User: The target is a DUF2949 domain-containing protein from Cyanophyceae: MQPTLQTVIQPTSQPTSQPTLQQRLVKFLEHDLSIPTSAINMGLRQQEQSAPLPDNLLPMVLWQYGLITIEQLDQVFDWMEKA

The starting nanobody, numbered sequentially: QVQLVESGGGMVQPGGSLRLSCAASGFTFSDSPMSWVRRAPGKGPEWVSVILPRGGRTSYADSVEGRFTISRDNAKNTLYLQMNSLKPEDTALYYCARWGPPDEEGGLPYWGQGTQVTVSS

Predicted starting complex, target first:
């Protein structure tokens, strides 16, 4: 039986004057890659349902569910390295 | 049949280094995103790092960024994790994991058996 990818890391939203990584990532997906909000929301729901994954894995969930292409996944990772 | 075999674990003092390897077979390694995941004593799995199929595109958990480097050799079907500046909190069983495409049965990444890393003075 394969182990389940679950983490004990709880998602947190820190009150800051700067946007979180997740907020910036969602903006990049919507505005720069034109990913529909409904697809992004589906990915966020899947990320939260069994155990929270770190925010920087949202693109992997989107790719795994066929909501973005491998080329778009590459673009997100390139963006994350610069952000 | 997918197989992932981790190696390179051991005991090391704080501040030391280790390099983990994962031999992969049974799938097209060069087409698969790969990850390292760890499970510390008494805790659930924690994602450590991910690398995209063609290399160069990586991401890390905050707790290891700057100390760990994920890499892959697609010609050898091998994934690596270079771990530097090791701390006692890095003590864990480290798993190699494959992200499968959305149309594969099972849904979750495949896991190896794990290799033990113990950091203690």

Expert: All structures and effects described here are unverified predictions from a structural model.

User: Is the L52V, R57Q, L108K mutant predicted to bind more strongly?

Expert: No, it is predicted to bind far more weakly. Originally, binder Leu52 rests against target Leu73, Asp74 and Phe77, and binder Arg57 pairs with target Asp78. Losing bulk and charge there may matter, but the mutant has no reliable pose. The start remains the parent sequence.

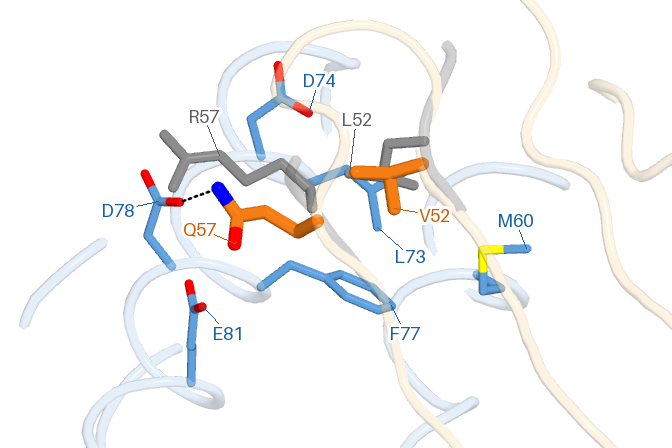
R57Q and L52V near target Phe77 and Asp78, with old side chains gray, new ones orange and target residues blue. Only one of the repeated predictions is pictured each time, with dashes for its possible hydrogen bonds; a bond that most other predictions lack is treated as absent in the text.

User: If G55K were made, would binding suffer?

Expert: No, predicted binding improves. Glycine makes no lasting contact, whereas lysine reaches target Asp74 and forms a salt bridge with Asp78, suggesting that positive charge suits this acidic patch. This becomes the parent sequence.

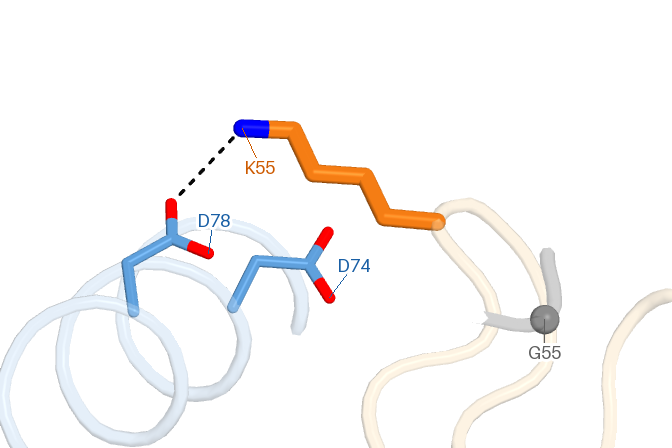
G55K near target Asp74 and Asp78, with the old binder overlaid on the new pose.

User: Would R57K help or hurt?

Expert: Neither, in the model. Lysine keeps arginine's contacts with target Phe77 and Asp78, and the lost salt bridge to Glu81 seems dispensable. The parent sequence stays.

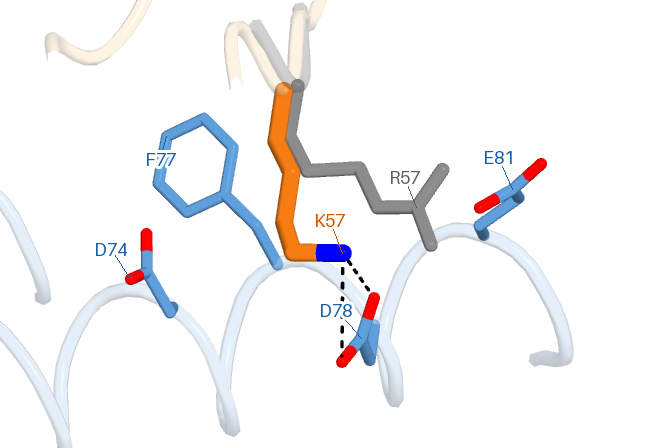
R57K near target Phe77, Asp78 and Glu81.

User: Rate W99Y, P101T and P109F together.

Expert: Beneficial, the model predicts. In the binder's CDR3 loop, Tyr99 keeps only target Met60 of tryptophan's partners, and Thr101 still just grazes target Gln64. The pose shifts: binder Phe109 gains hydrophobic contact with target Leu53, and binder Leu108 engages target Gln64 and Tyr65. These gains may outweigh lost hydrogen bonds to target Asn56. All three mutations carry forward.

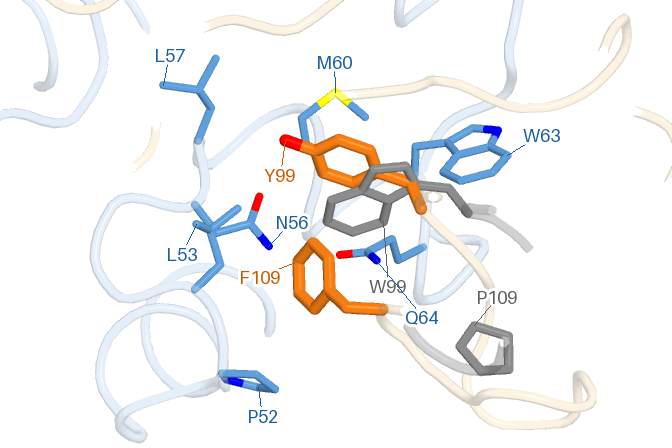
W99Y and P109F near target Leu53, Met60 and Gln64.

User: Is the R54N, S59T, Y99H, L108F mutant predicted to bind more strongly?

Expert: No, much weaker binding is predicted. Replacing binder Arg54 costs a salt bridge to target Asp74 and most contact with Ile70. That may outweigh binder Phe108 reaching target Leu53 and Val61, though no mutation is isolated.

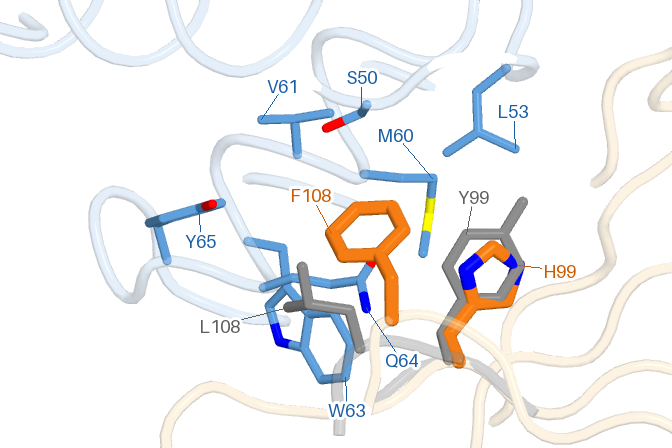
L108F and Y99H near target Leu53, Met60 and Gln64.

User: With L52F, T58M, P102M and F109L, would binding suffer?

Expert: Yes, predicted binding suffers badly. Binder Phe52 loses leucine's contacts with target Leu73 and Asp74, and binder Leu109 no longer reaches target Leu53. The pose shifts, perhaps because a ring fits poorly at 52.

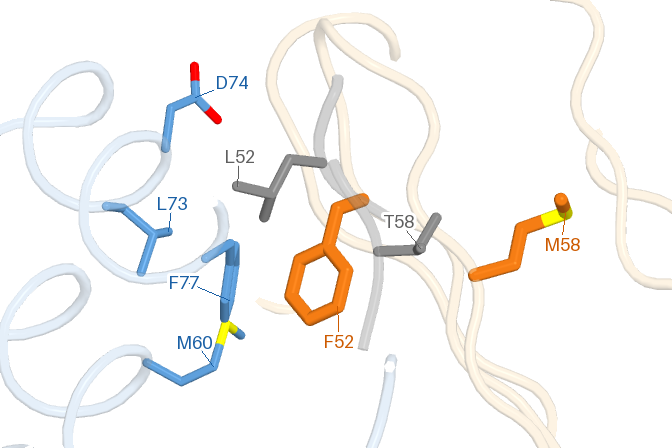
L52F and T58M near target Met60, Leu73 and Phe77.

User: Would Y99F, T101H and F109D help or hurt?

Expert: They are predicted to hurt greatly. Binder His101 gains a hydrogen bond to target Trp63, but binder Leu108 loses its bond to target Gln64. Binder Asp109 leaves target Leu53, plausibly because charge suits that hydrophobic partner poorly.

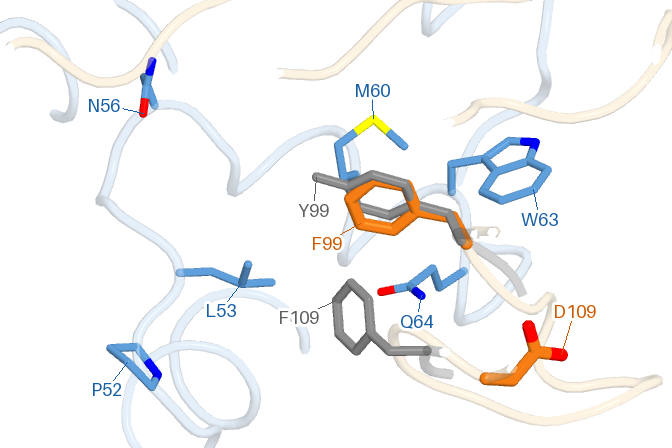
Y99F and F109D near target Leu53, Met60 and Gln64.

User: Rate L52V, K55G, D103S and F109N.

Expert: Very harmful, by prediction. The mutations shrink binder side chains touching target Phe77, Asp74 and Leu53, but without a dependable pose the cause is uncertain.

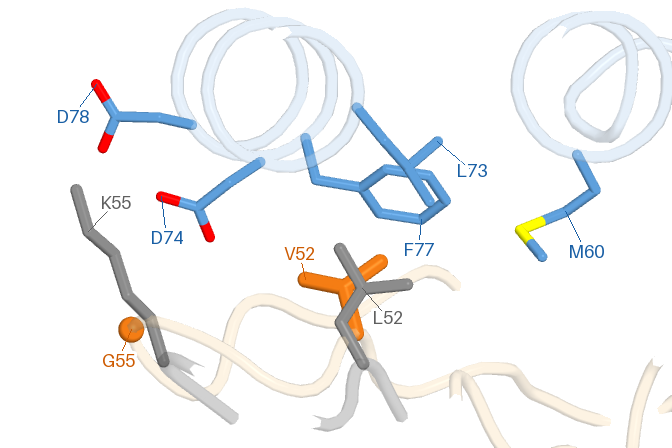
L52V and K55G near target Asp74 and Phe77.

User: Is the K55G, Y99F, T101G, P102V mutant predicted to bind more strongly?

Expert: No, predicted binding weakens. Binder Val102 adds a backbone hydrogen bond with target Gln64, but removing binder Lys55 forfeits its contact with target Asp74, and binder Arg54 slips off target Ile70.

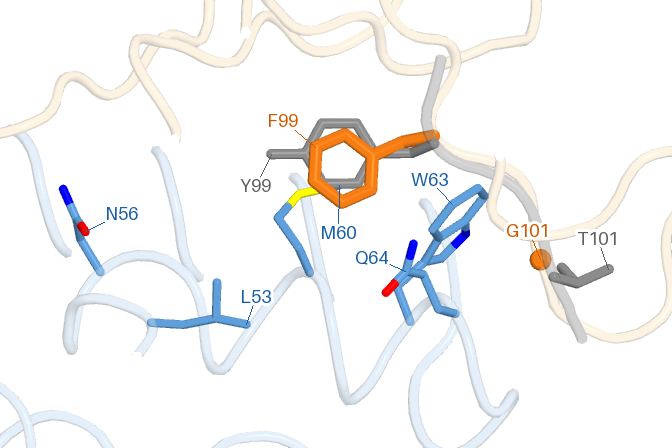
Y99F and T101G near target Met60, Trp63 and Gln64.

User: With R57H, G100V, T101S and F109Y, would binding suffer?

Expert: Yes, in the model. Binder His57 still touches target Asp78 but, being mostly neutral, lacks arginine's salt bridge. Binder Tyr109 only brushes target Leu53. Either loss could contribute.

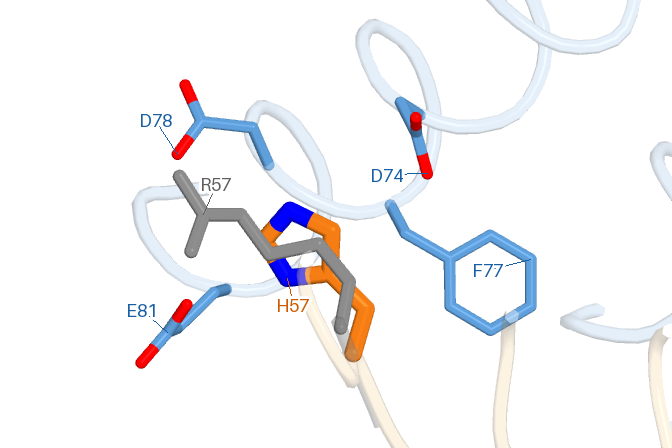
R57H near target Asp74, Phe77 and Asp78.

User: Would G100A help or hurt?

Expert: It is expected to hurt. The backbone hydrogen bond to target Gln64 survives, but binder Leu108 and Phe109 lose target Tyr65 and Leu53, respectively. The added methyl may reshape the loop.

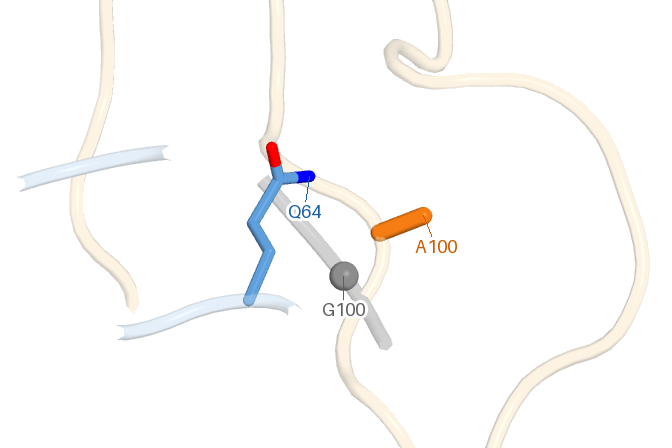
G100A beside target Gln64.

User: Rate Y99W, G100K and F109V.

Expert: Harmful, the model suggests. Binder Trp99 adds target Leu57, but the smaller binder Val109 misses target Leu53, and the shifted loop loses contacts with target Tyr65.

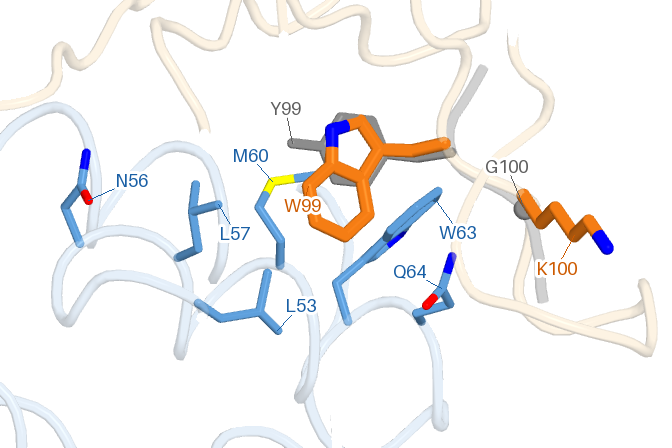
Y99W and G100K near target Leu57, Met60 and Gln64.

User: Is G100K alone predicted to strengthen binding?

Expert: No, weaker binding is expected. Like alanine, lysine keeps the backbone bond to target Gln64 while binder Leu108 loses target Tyr65. This version of the loop seems to prefer glycine.

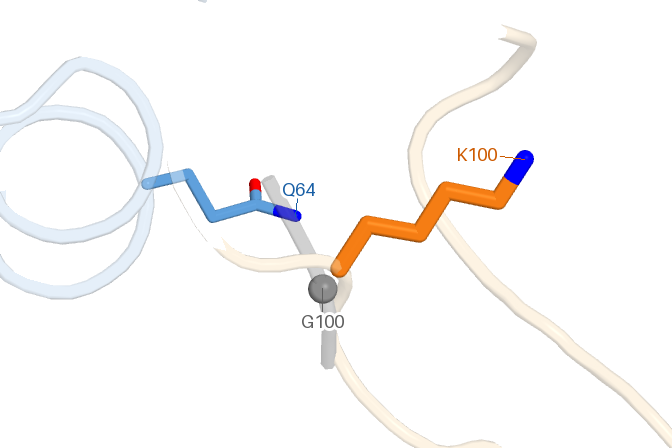
G100K beside target Gln64.

User: With R57K, G100K, T101H and P102W, would binding suffer?

Expert: No, predicted binding improves. Binder His101 lies against target Trp63 and Gln64, where threonine made little contact. Binder Trp102 keeps target Tyr65 and adds packing and a backbone hydrogen bond with Gln64. Binder Lys57 pairs with target Asp78 and Glu81.

Since R57K alone is neutral in an earlier parent and G100K alone is harmful, the aromatic pair may be responsible, though neither is isolated. All four join the parent sequence.

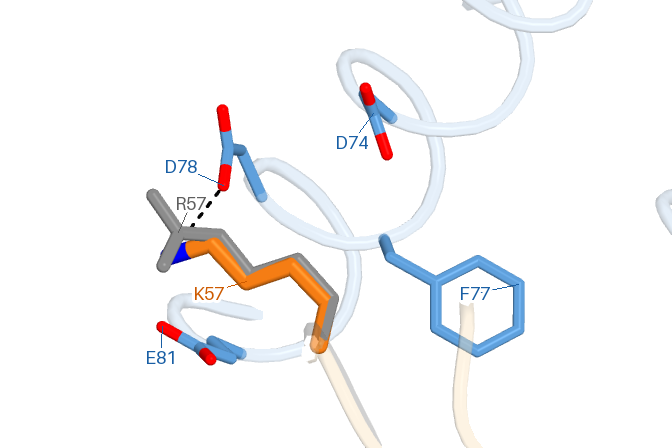
R57K near target Phe77, Asp78 and Glu81.

User: Would R54L, Y99Q and L108Q help or hurt?

Expert: Hurt, severely, in the prediction. Binder Leu54 loses arginine's contact with target Ile70 and salt bridge to Glu71. Binder Gln108 gives up leucine's hold on target Gln64 and Tyr65. New hydrogen bonds from binder Gln99 apparently cannot compensate.

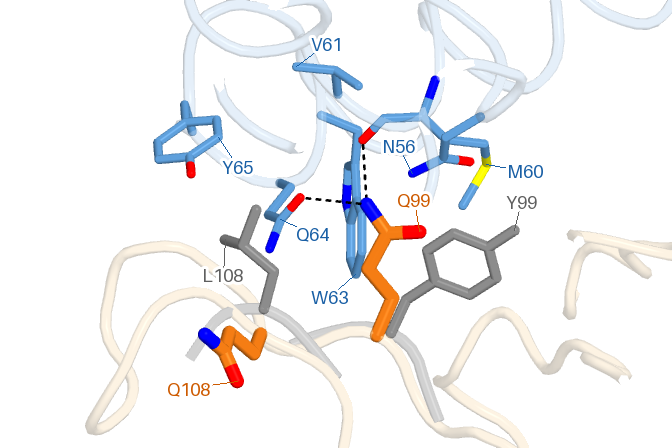
Y99Q and L108Q near target Met60, Gln64 and Tyr65.

User: Rate L108Y.

Expert: Harmful, as modelled. Tyrosine adds a hydrogen bond to target Tyr65 but stops packing against Gln64, while binder framework residues Val37 and Trp47 lose target Leu53. The larger side chain may unsettle the fit.

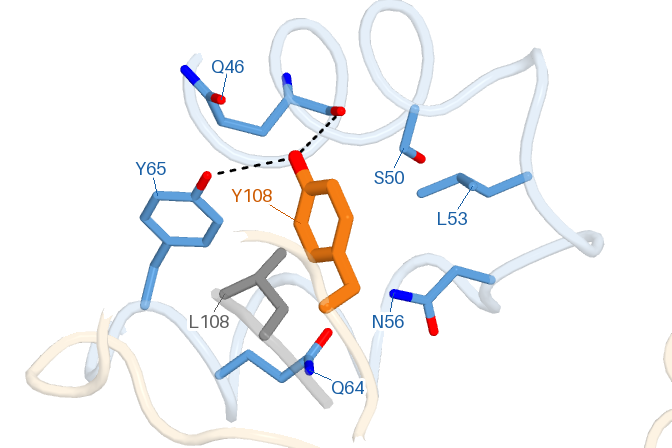
L108Y near target Leu53, Gln64 and Tyr65.

User: Is the K57R, Y99F, H101R mutant predicted to bind more strongly?

Expert: No, computed binding is weaker. Binder Arg57 lacks lysine's bridge to target Glu81, and binder Arg101 and Leu108 stop packing against target Gln64. Salt bridges form elsewhere, so the contacts explain this only partly.

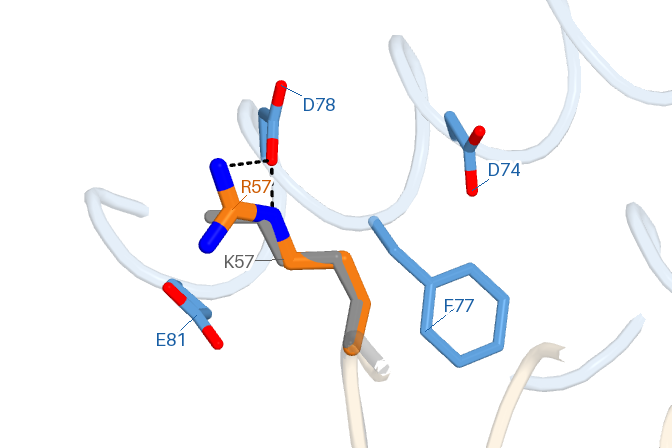
K57R near target Phe77, Asp78 and Glu81.

User: With Y99F, K100G, H101K and F109V, would binding suffer?

Expert: Yes, it is predicted to. Binder Gly100 and Lys101 preserve their predecessors' contacts, but binder Phe99 trades target Gln64 for Leu57, and binder Val109 again misses target Leu53.

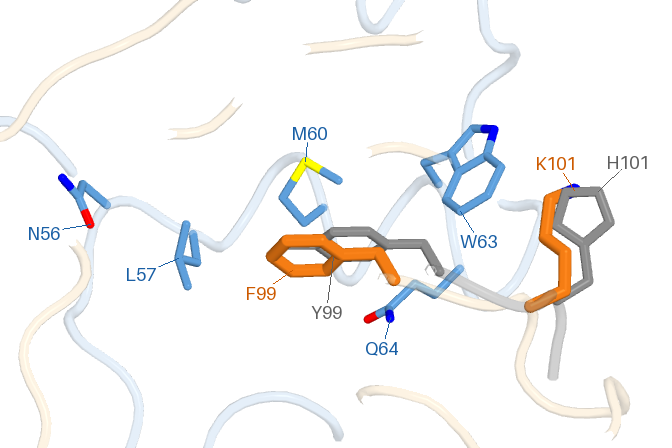
Y99F and H101K near target Leu57, Trp63 and Gln64.

User: Which design is best overall, and what does this target want?

Expert: The best carries G55K, R57K, W99Y, G100K, P101H, P102W and P109F, and is predicted to bind far better than the start, with a confidently modelled interface: QVQLVESGGGMVQPGGSLRLSCAASGFTFSDSPMSWVRRAPGKGPEWVSVILPRKGKTSYADSVEGRFTISRDNAKNTLYLQMNSLKPEDTALYYCARYKHWDEEGGLFYWGQGTQVTVSS

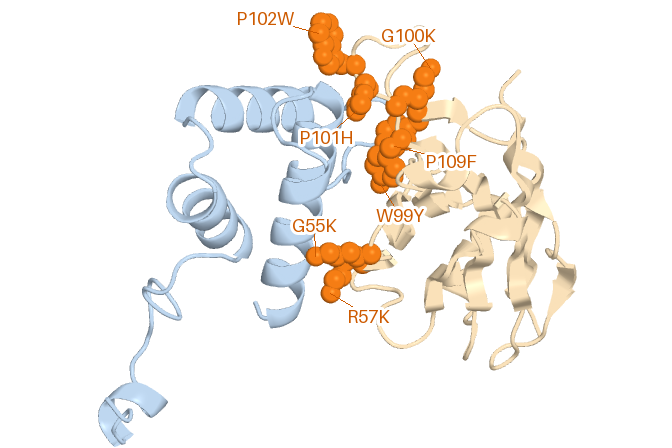
The final complex, with the target pale blue, the binder pale orange and mutated side chains as orange spheres.

The predictions favor a CDR2 loop with leucine at 52 against target Met60, Leu73 and Phe77, and positive side chains at binder 54, 55 and 57 facing the target's acidic Glu71, Asp74, Asp78 and Glu81.

In CDR3, they favor binder Tyr99 on target Met60, binder His101, Trp102 and Leu108 around target Trp63, Gln64 and Tyr65, and backbone hydrogen bonds to that glutamine. Binder Phe109 joins framework Val37 and Trp47 on target Leu53.

They disfavor tyrosine at binder 108, and alanine or lysine at 100 as lone changes. Replacing binder Leu52, Tyr99 or Phe109, or removing CDR2's positive charges, also looks unfavorable, though that evidence comes mostly from combined mutations.